A glutamine on a strand of the target, with a helix nearby and an acidic loop just beyond it, marked the site addressed by a 125-residue nanobody. The target was a TusA family sulfurtransferase from Sphingobium. All structures and binding outcomes described here came from a model, and none was measured.

Target sequence: MTPRKSAEASPLTVDTRGMRCPWPVLRAARAMRESDHVVLLADDPIALKDVPDMARARGWQCNLAQDEVTATFTLKK

Starting nanobody, numbered sequentially along the chain: QVQLQESGGGLVQAGGSLRLSCAASGGTSSIKAMGWFRQAPGKEREFVAASRTSIDITYYADSVRGRFTISRDNAKNTVYLEMNSLKPEDTAVYYCAAQTSLSLRVSSPEKYAFWGQGTQVTVSS

In silico complex, binder last:
């Protein structure tokens, strides 16, 4: 039995923990030029606003999963 | 300054339901997250649930996951806590709290600058 969806490339993971504004957004934007599916790790609280704002402006899907230390964003075109 | 007012507490039988409300006023555009904490006699204040204001994500303590639901009405600057399947161990004073600086730590009371006066919830067996 064949899976319904085709195999997708692995997401491009961008780890920006330890970096502050504006670097999480800039690194994510750069990665989205190379991939349709990016996972961004950030620990700058400003990313909680800036990453979703960027995704909305670009028309990308943005989902956030978070523990108390790291925000994990999934960005898709 | 942000002011928070809880309502909806009361006495309920085990297995019952209550809905708490927390209305925010004064400087509400600065609110980054709203949360619920509770404190039973002789115990430390504990995290219950939180909701962020700018992104649709909610957090729950393990002890309430699946029974409690936090929701927010941004037009009214009000957060709600729907409490279902209540147990005697849910008996506590419930506090609404607000973060006015962005923080990853939603379960840490020291990250909340503003607090309501609390509303009593009593669950009888």
């Amino acid at each position: 039995m064949t899976p319904r969806k085709s195999a997708e490339a692995s997401p491009l993971t961008v780890d920006t923990r330890g970096m502050r504004c504006p670097w999480p957004v800039l690194r994510a934007a750069r990665a989205m030029r190379e991939s349709d599916h990016v996972v961004l790790l950030a620990d700058d609280p400003i990313a909680l606003k800036d990453v979703p704002d960027m995704a909305r402006a670009r028309g990308w899907q943005c989902n956030l999963a978070q523990d108390e230390v790291t925000a994990t964003f999934t960005l898709k075109k | 300054q942000v002011q928070l007012q809880e309502s909806g507490g009361g006495l309920v039988q085990a297995g019952g339901s209550l809905r708490l409300s927390c209305a925010a006023s004064g400087g509400t555009s600065s609110i980054k997250a709203m949360g619920w904490f509770r404190q039973a006699p002789g115990k430390e204040r504990e995290f219950v649930a939180a909701s962020r204001t700018s992104i649709d994500i909610t957090y729950y303590a393990d002890s309430v996951r699946g029974r409690f639901t936090i929701s927010r009405d941004n037009a009214k600057n009000t957060v709600y806590l729907e409490m279902n399947s209540l147990k005697p161990e849910d008996t506590a004073v419930y506090y609404c709290a607000a973060q006015t600086s962005l923080s990853l730590r939603v379960s840490s009371p020291e990250k909340y600058a503003f607090w309501g006066q609390g509303t009593q919830v009593t669950v009888s067996s």

In the starting design, the binder's CDR2 residues Arg52 and Tyr59 hydrogen-bonded to that glutamine, Gln66, while Ile55 and Ile57 lay against the target's Leu64. In CDR3, Leu102 and Leu104 covered the target's Leu48, and Val106 and Ser107 hydrogen-bonded to its Glu68. Each variant was made from, and compared with, the best design so far, called the baseline.

The Ser103Lys variant was predicted to be a far worse binder than the baseline. This CDR3 serine had only grazed the target's Pro45 and Leu48, and the variant could not be placed with confidence. A long, charged side chain may have been hard to accommodate beside that nonpolar patch.

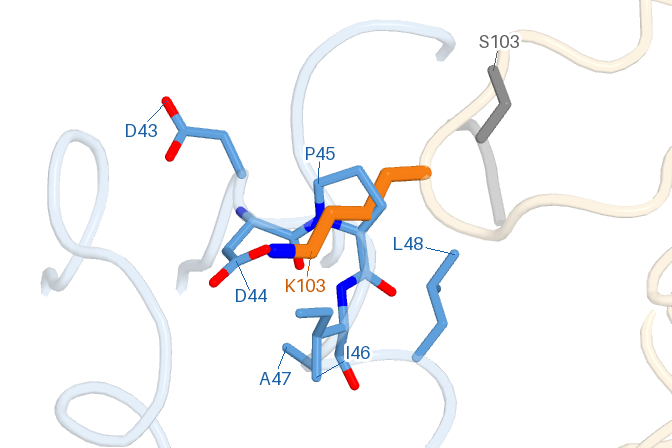
Ser103Lys, laid onto the earlier pose near the target's Pro45 and Leu48, with the old side chain gray, the new one orange and target residues blue. These views use one predicted model apiece and draw its polar contacts as dashes; the text goes by what most predictions agree on, which may be fewer bonds.

According to the prediction, Arg105Ala made the binder worse at holding the target. The CDR3 arginine had made only slight contact with Glu68, yet alanine left no reliable pose. Opposite charges attract without close packing, which may explain the cost.

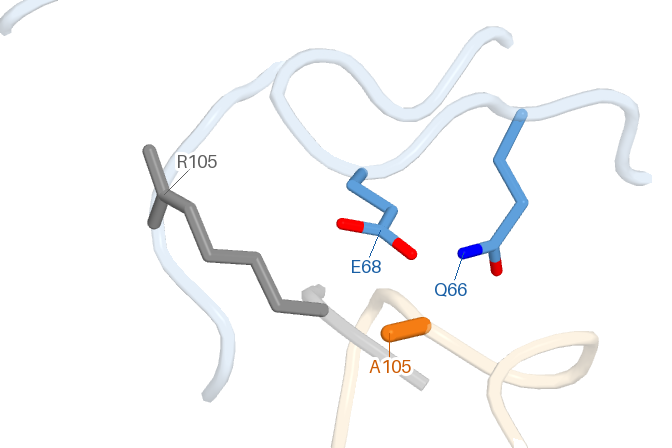
Arg105Ala near the target's Gln66 and Glu68.

Tyr59Gln with Ser107Asn yielded a binder expected to grip much less firmly. Tyr59 had packed against Gln66 and hydrogen-bonded to it, while Ser107 had bonded to Glu68 through backbone and side chain. The new pose was uncertain, and neither mutation could be blamed alone.

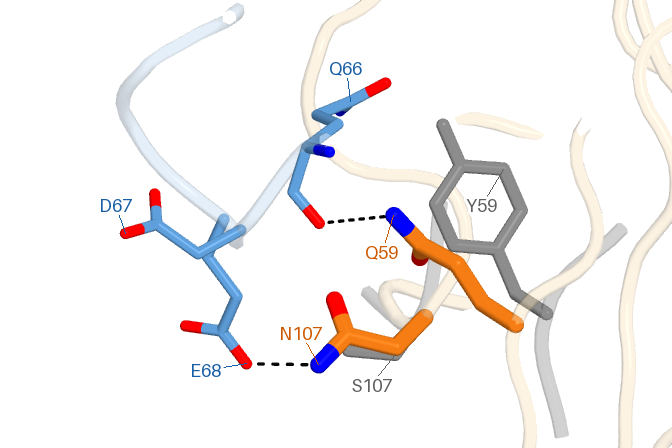
Tyr59Gln and Ser107Asn with the target's Gln66 to Glu68.

The computed effect of Leu104Tyr on binding was strongly unfavorable. The leucine had nestled among the target's Asp43, Leu48, Gln66 and Val69, with its backbone bonded to Gln66. Tyrosine gave no dependable pose, perhaps because its ring did not fit that space.

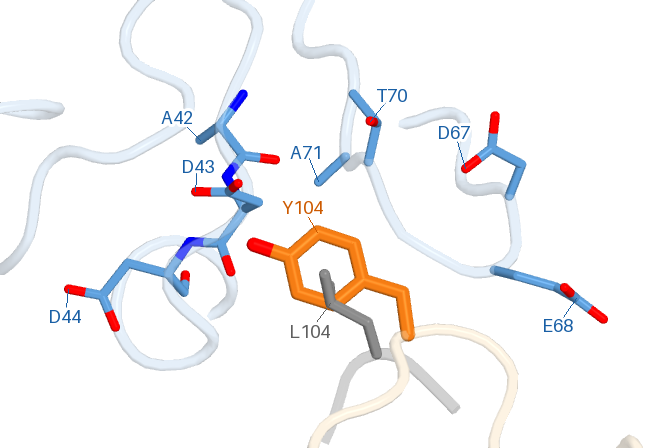
Leu104Tyr among target residues including Asp43, Glu68 and Ala71.

The Arg105Lys variant was modelled as a better binder and became the baseline. Lysine kept the positive charge and brushed Glu68 just as arginine had, so the contacts did not explain the gain.

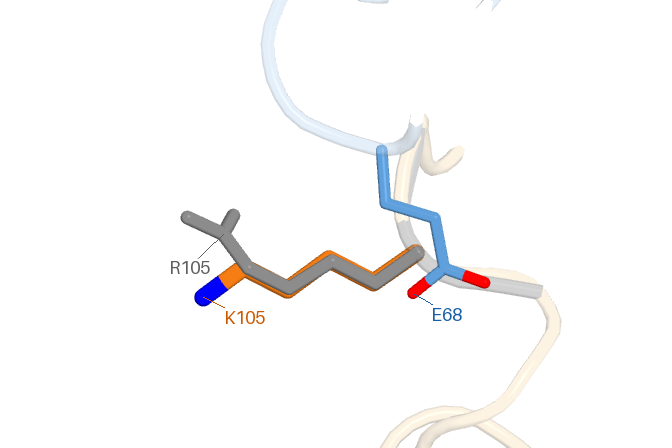
Arg105Lys beside the target's Glu68.

Tyr59Ile, the model indicated, made the binder far worse at holding the target. No convincing pose remained. Isoleucine has neither a ring to lay against Gln66 nor a hydroxyl to bond with it, and either absence could have mattered.

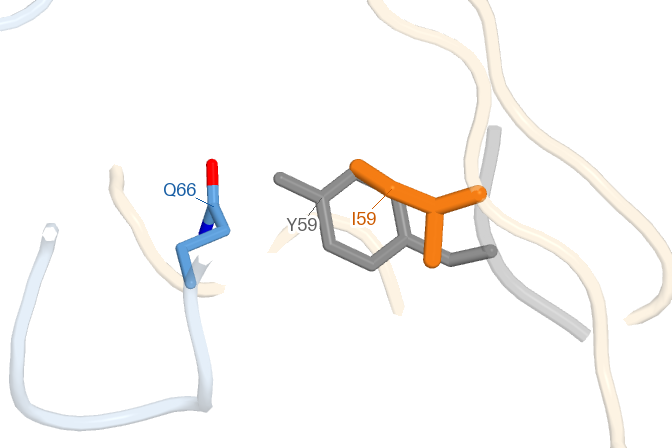
Tyr59Ile beside the target's Gln66.

Lys105Asn gave a binder with a much weaker predicted grip. The light touch on Glu68 gave way to an uncertain pose. Like alanine, asparagine is short and neutral, again suggesting that a long, positive side chain suited this acidic loop.

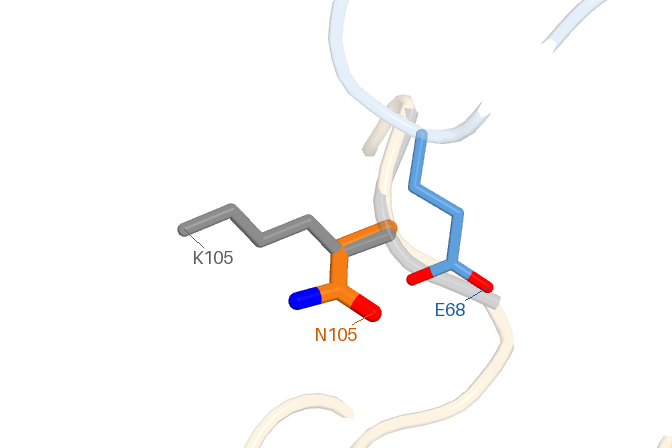
Lys105Asn, laid onto the earlier pose beside the target's Glu68.

The predicted effect of Ile57Tyr was favorable, and the mutation was carried forward. Isoleucine had touched only Leu64, whereas tyrosine reached Gln66 too. The binder's Ser54 also gained a backbone hydrogen bond to the target's Arg56, although Tyr59 stopped packing against Gln66. The additions apparently outweighed that loss.

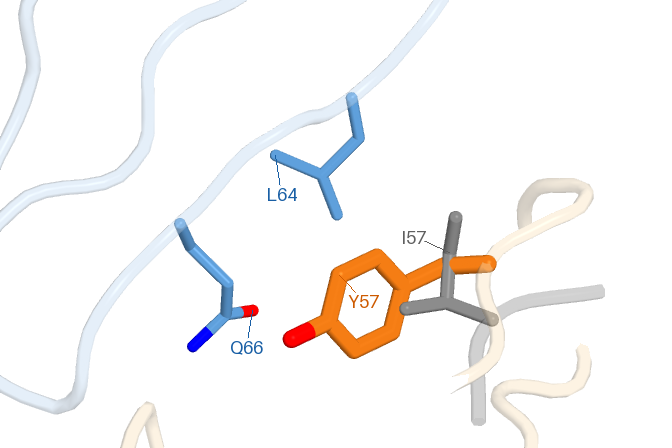
Ile57Tyr with the target's Leu64 and Gln66.

The variant combining Leu104Ile and Lys105Gln was computed to be a far worse binder. Isoleucine kept Leu48, Val69 and the backbone bond to Gln66, but exchanged Asp43, Glu68 and Ala71 for Pro45. Neutral glutamine only skimmed Glu68, against which lysine had been packing in this baseline, and Ser107 lost its backbone bond there. Either mutation might have loosened the hold on the loop.

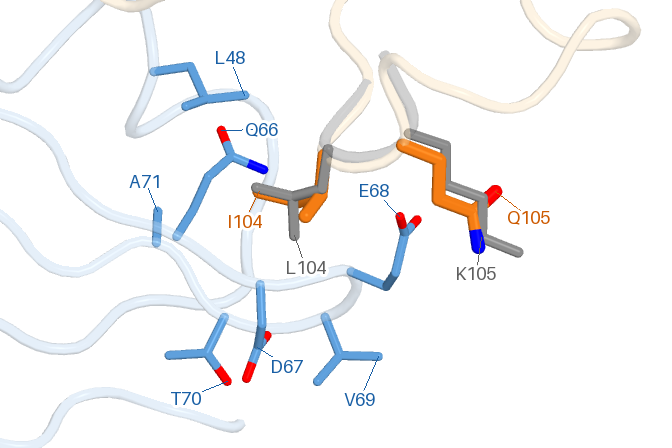
Leu104Ile and Lys105Gln near the target's Leu48 and Gln66 to Ala71.

In the prediction, Tyr57Ser with Val106Tyr made the binder better at holding the target, and the pair entered the baseline. Ser57 stayed against Leu64 and hydrogen-bonded to its backbone. Where Val106 had scarcely met Glu68, tyrosine packed against Gln66 and Glu68 and made a backbone bond to the latter. Tyr59 recovered both its packing and its hydrogen bond with Gln66. This variant alone could not divide the credit between the mutations.

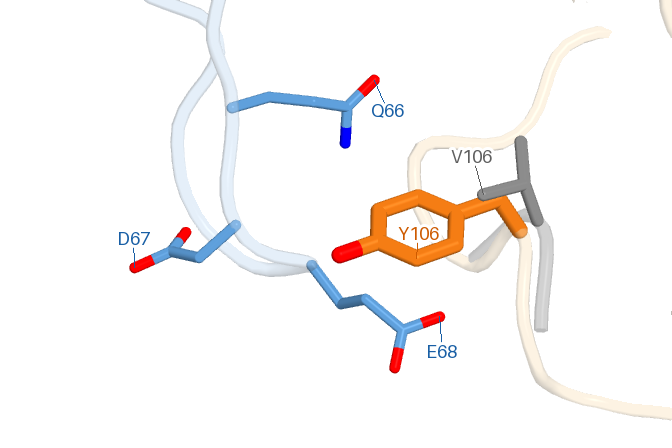
Val106Tyr with the target's Gln66 to Glu68.

Tyr106Arg produced a binder expected to grip far less firmly. Arginine retained contact with Gln66 and the backbone bond to Glu68, but no longer packed against Glu68. Tyr59 lost its hold on Gln66, and Ser54 its bond to Arg56. Here a positive charge near the glutamate seemed a poor substitute for a flat ring.

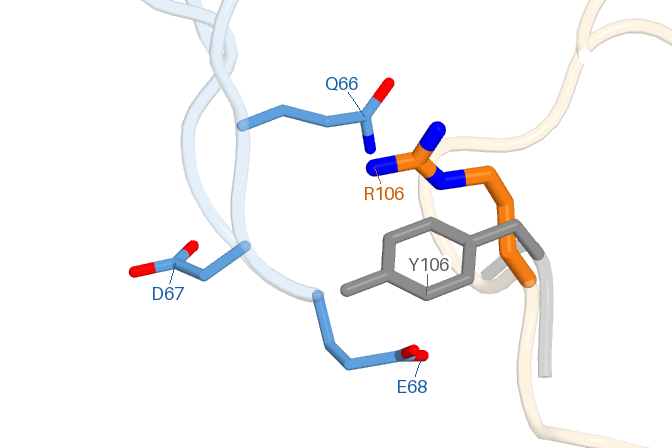
Tyr106Arg with the target's Gln66 to Glu68.

The modelled effect of Ser54Asn with Leu104Ser was very unfavorable. Ser54 had bonded to Arg56 and to the backbone of Leu48, while Leu104 had filled the space among Asp43, Leu48, Glu68 and Val69. No trustworthy pose emerged. Losing the leucine's nonpolar bulk was a plausible cause, but the asparagine could also have contributed.

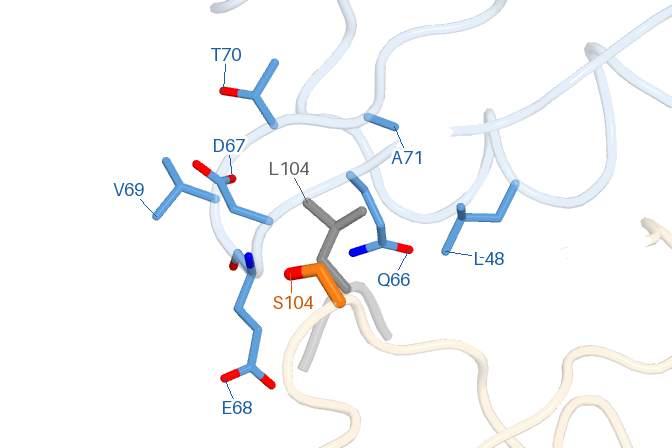
Leu104Ser, laid onto the earlier pose near the target's Leu48 and Val69.

The variant carrying Lys105Arg and Tyr106Val was a far worse binder in the model. Position 105 grazed Glu68 as before. Valine also merely grazed it, giving up the tyrosine's backbone bond and its packing on Gln66 and Glu68. The contacts therefore pointed toward position 106, without isolating it.

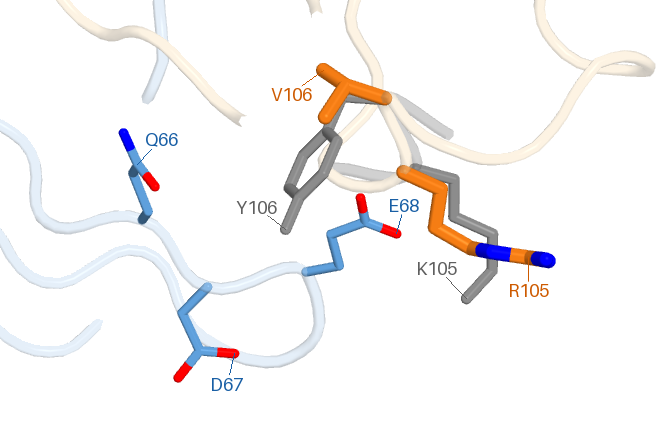
Lys105Arg and Tyr106Val with the target's Gln66 to Glu68.

Leu104Ile alone was predicted to make the binder much worse at holding the target. Isoleucine kept all the leucine's partners and added Pro45, so the contacts offered no explanation. Its branch lies closer to the backbone, which might have strained the fit.

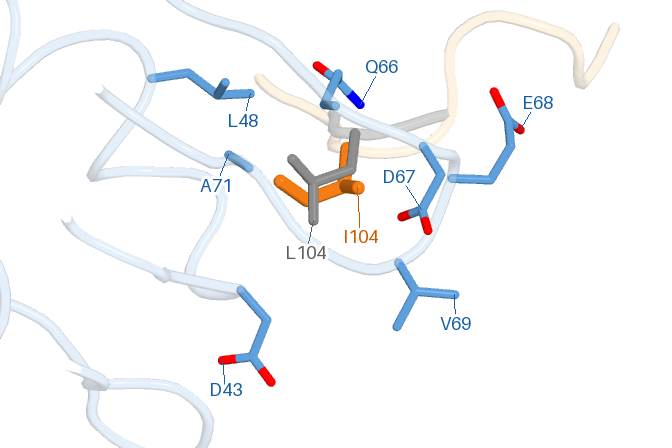
Leu104Ile among the target's Asp43, Leu48, Gln66 and Val69.

Tyr106Gly yielded a binder whose computed grip was far weaker. The backbone bond to Glu68 survived, but the ring's packing vanished. Tyr59 let go of Gln66 and Leu104 of Glu68, although Ile55 gained contact with the target's Phe73. As with arginine, the losses spread beyond position 106, suggesting that the tyrosine supported its neighbors.

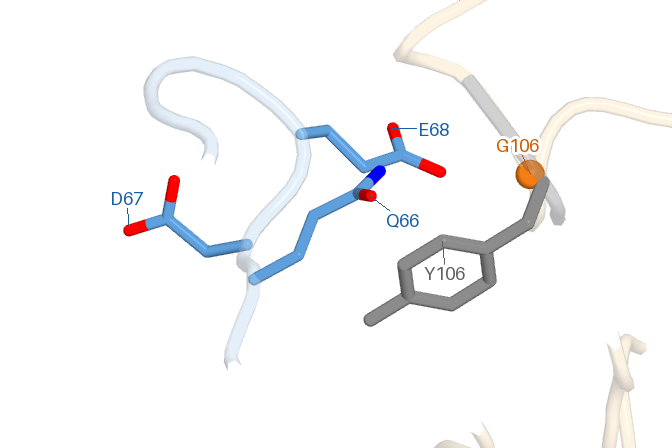
Tyr106Gly with the target's Gln66 to Glu68.

The predicted effect of Tyr59Asp with Leu104Pro was heavily unfavorable. Both original residues had hydrogen-bonded to Gln66, and the variant had no credible pose. Aspartate replaced a ring with a negative charge, while proline lacks the amide hydrogen that a backbone bond can require. Either could have been responsible.

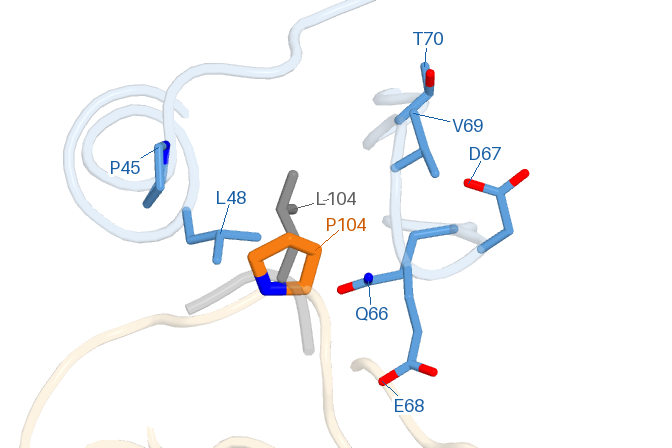
Leu104Pro, laid onto the earlier pose near the target's Leu48, Gln66 and Val69.

The variant with Ser57Lys and Ser107Asn was expected to be a far worse binder. Lysine still lay against Leu64 but lost the bond to its backbone. Asn107 kept a side-chain bond to Glu68 without the backbone one, and Glu68 also lost the backbone bond from Tyr106 and the packing from Leu104. Both CDRs gave up contacts, leaving the blame unresolved.

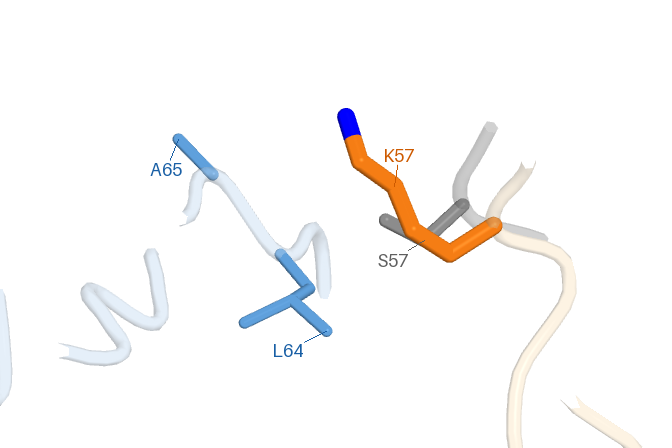
Ser57Lys beside the target's Leu64 and Ala65.

According to the prediction, Lys105Arg alone made the binder about as good at holding the target as before, and the baseline stayed. Both residues touched Glu68 only lightly. Lysine's earlier advantage thus seemed to depend on its surroundings, and Tyr106Val probably accounted for the loss when the two mutations were paired.

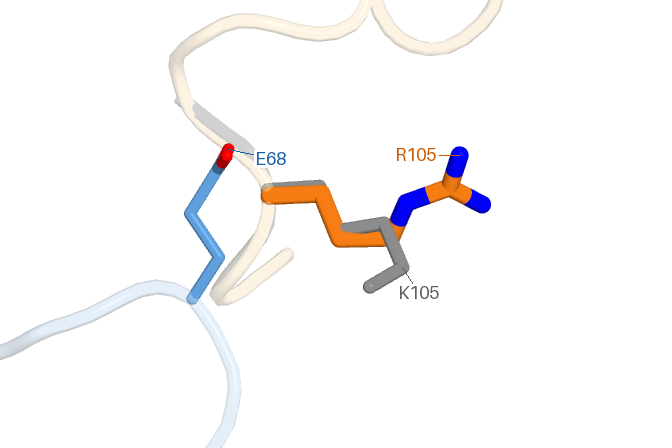
Lys105Arg beside the target's Glu68.

The best design overall carried Ile57Ser, Arg105Lys and Val106Tyr. It was predicted to bind far better than the starting nanobody, with a confidently modelled interface.

Final sequence: QVQLQESGGGLVQAGGSLRLSCAASGGTSSIKAMGWFRQAPGKEREFVAASRTSIDSTYYADSVRGRFTISRDNAKNTVYLEMNSLKPEDTAVYYCAAQTSLSLKYSSPEKYAFWGQGTQVTVSS

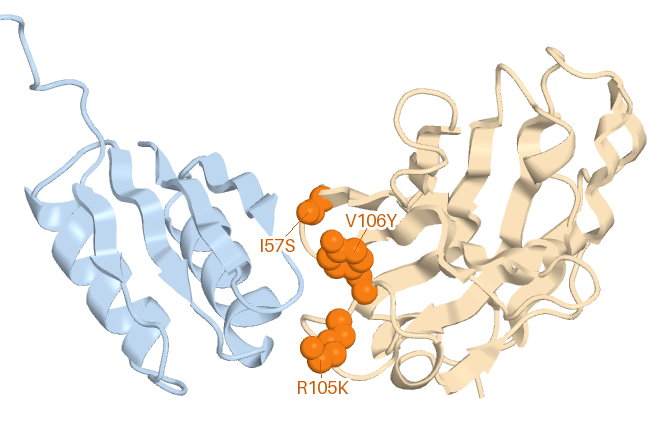
The final complex, with the target pale blue, the binder pale orange and side chains that differ from the start as orange spheres.

Taken together, the predictions favored a binder that surrounded the target's Gln66 and held the loop at Glu68. In CDR3, that meant leucine at 104, set against Leu48 and Val69, and tyrosine at 106, spanning Gln66 and Glu68. Position 105 suited a long, positive side chain, either lysine or arginine in the final setting. Ser107 supplied hydrogen bonds to Glu68, though it was never changed alone.

In CDR2, the models favored tyrosine at 59 for its packing and hydrogen bond with Gln66. Position 57 accepted different ways of meeting Leu64, with serine bonding to its backbone in the best design. Arg52, Ser54, Ile55 and Leu102 completed the interface along the target's helix and strand, but their individual worth went untested.

The predictions argued against lysine at 103, short neutral residues at 105, and removing the ring at 59 or 106. They also argued against every replacement tried for Leu104, where even the closely related isoleucine carried a large computed cost.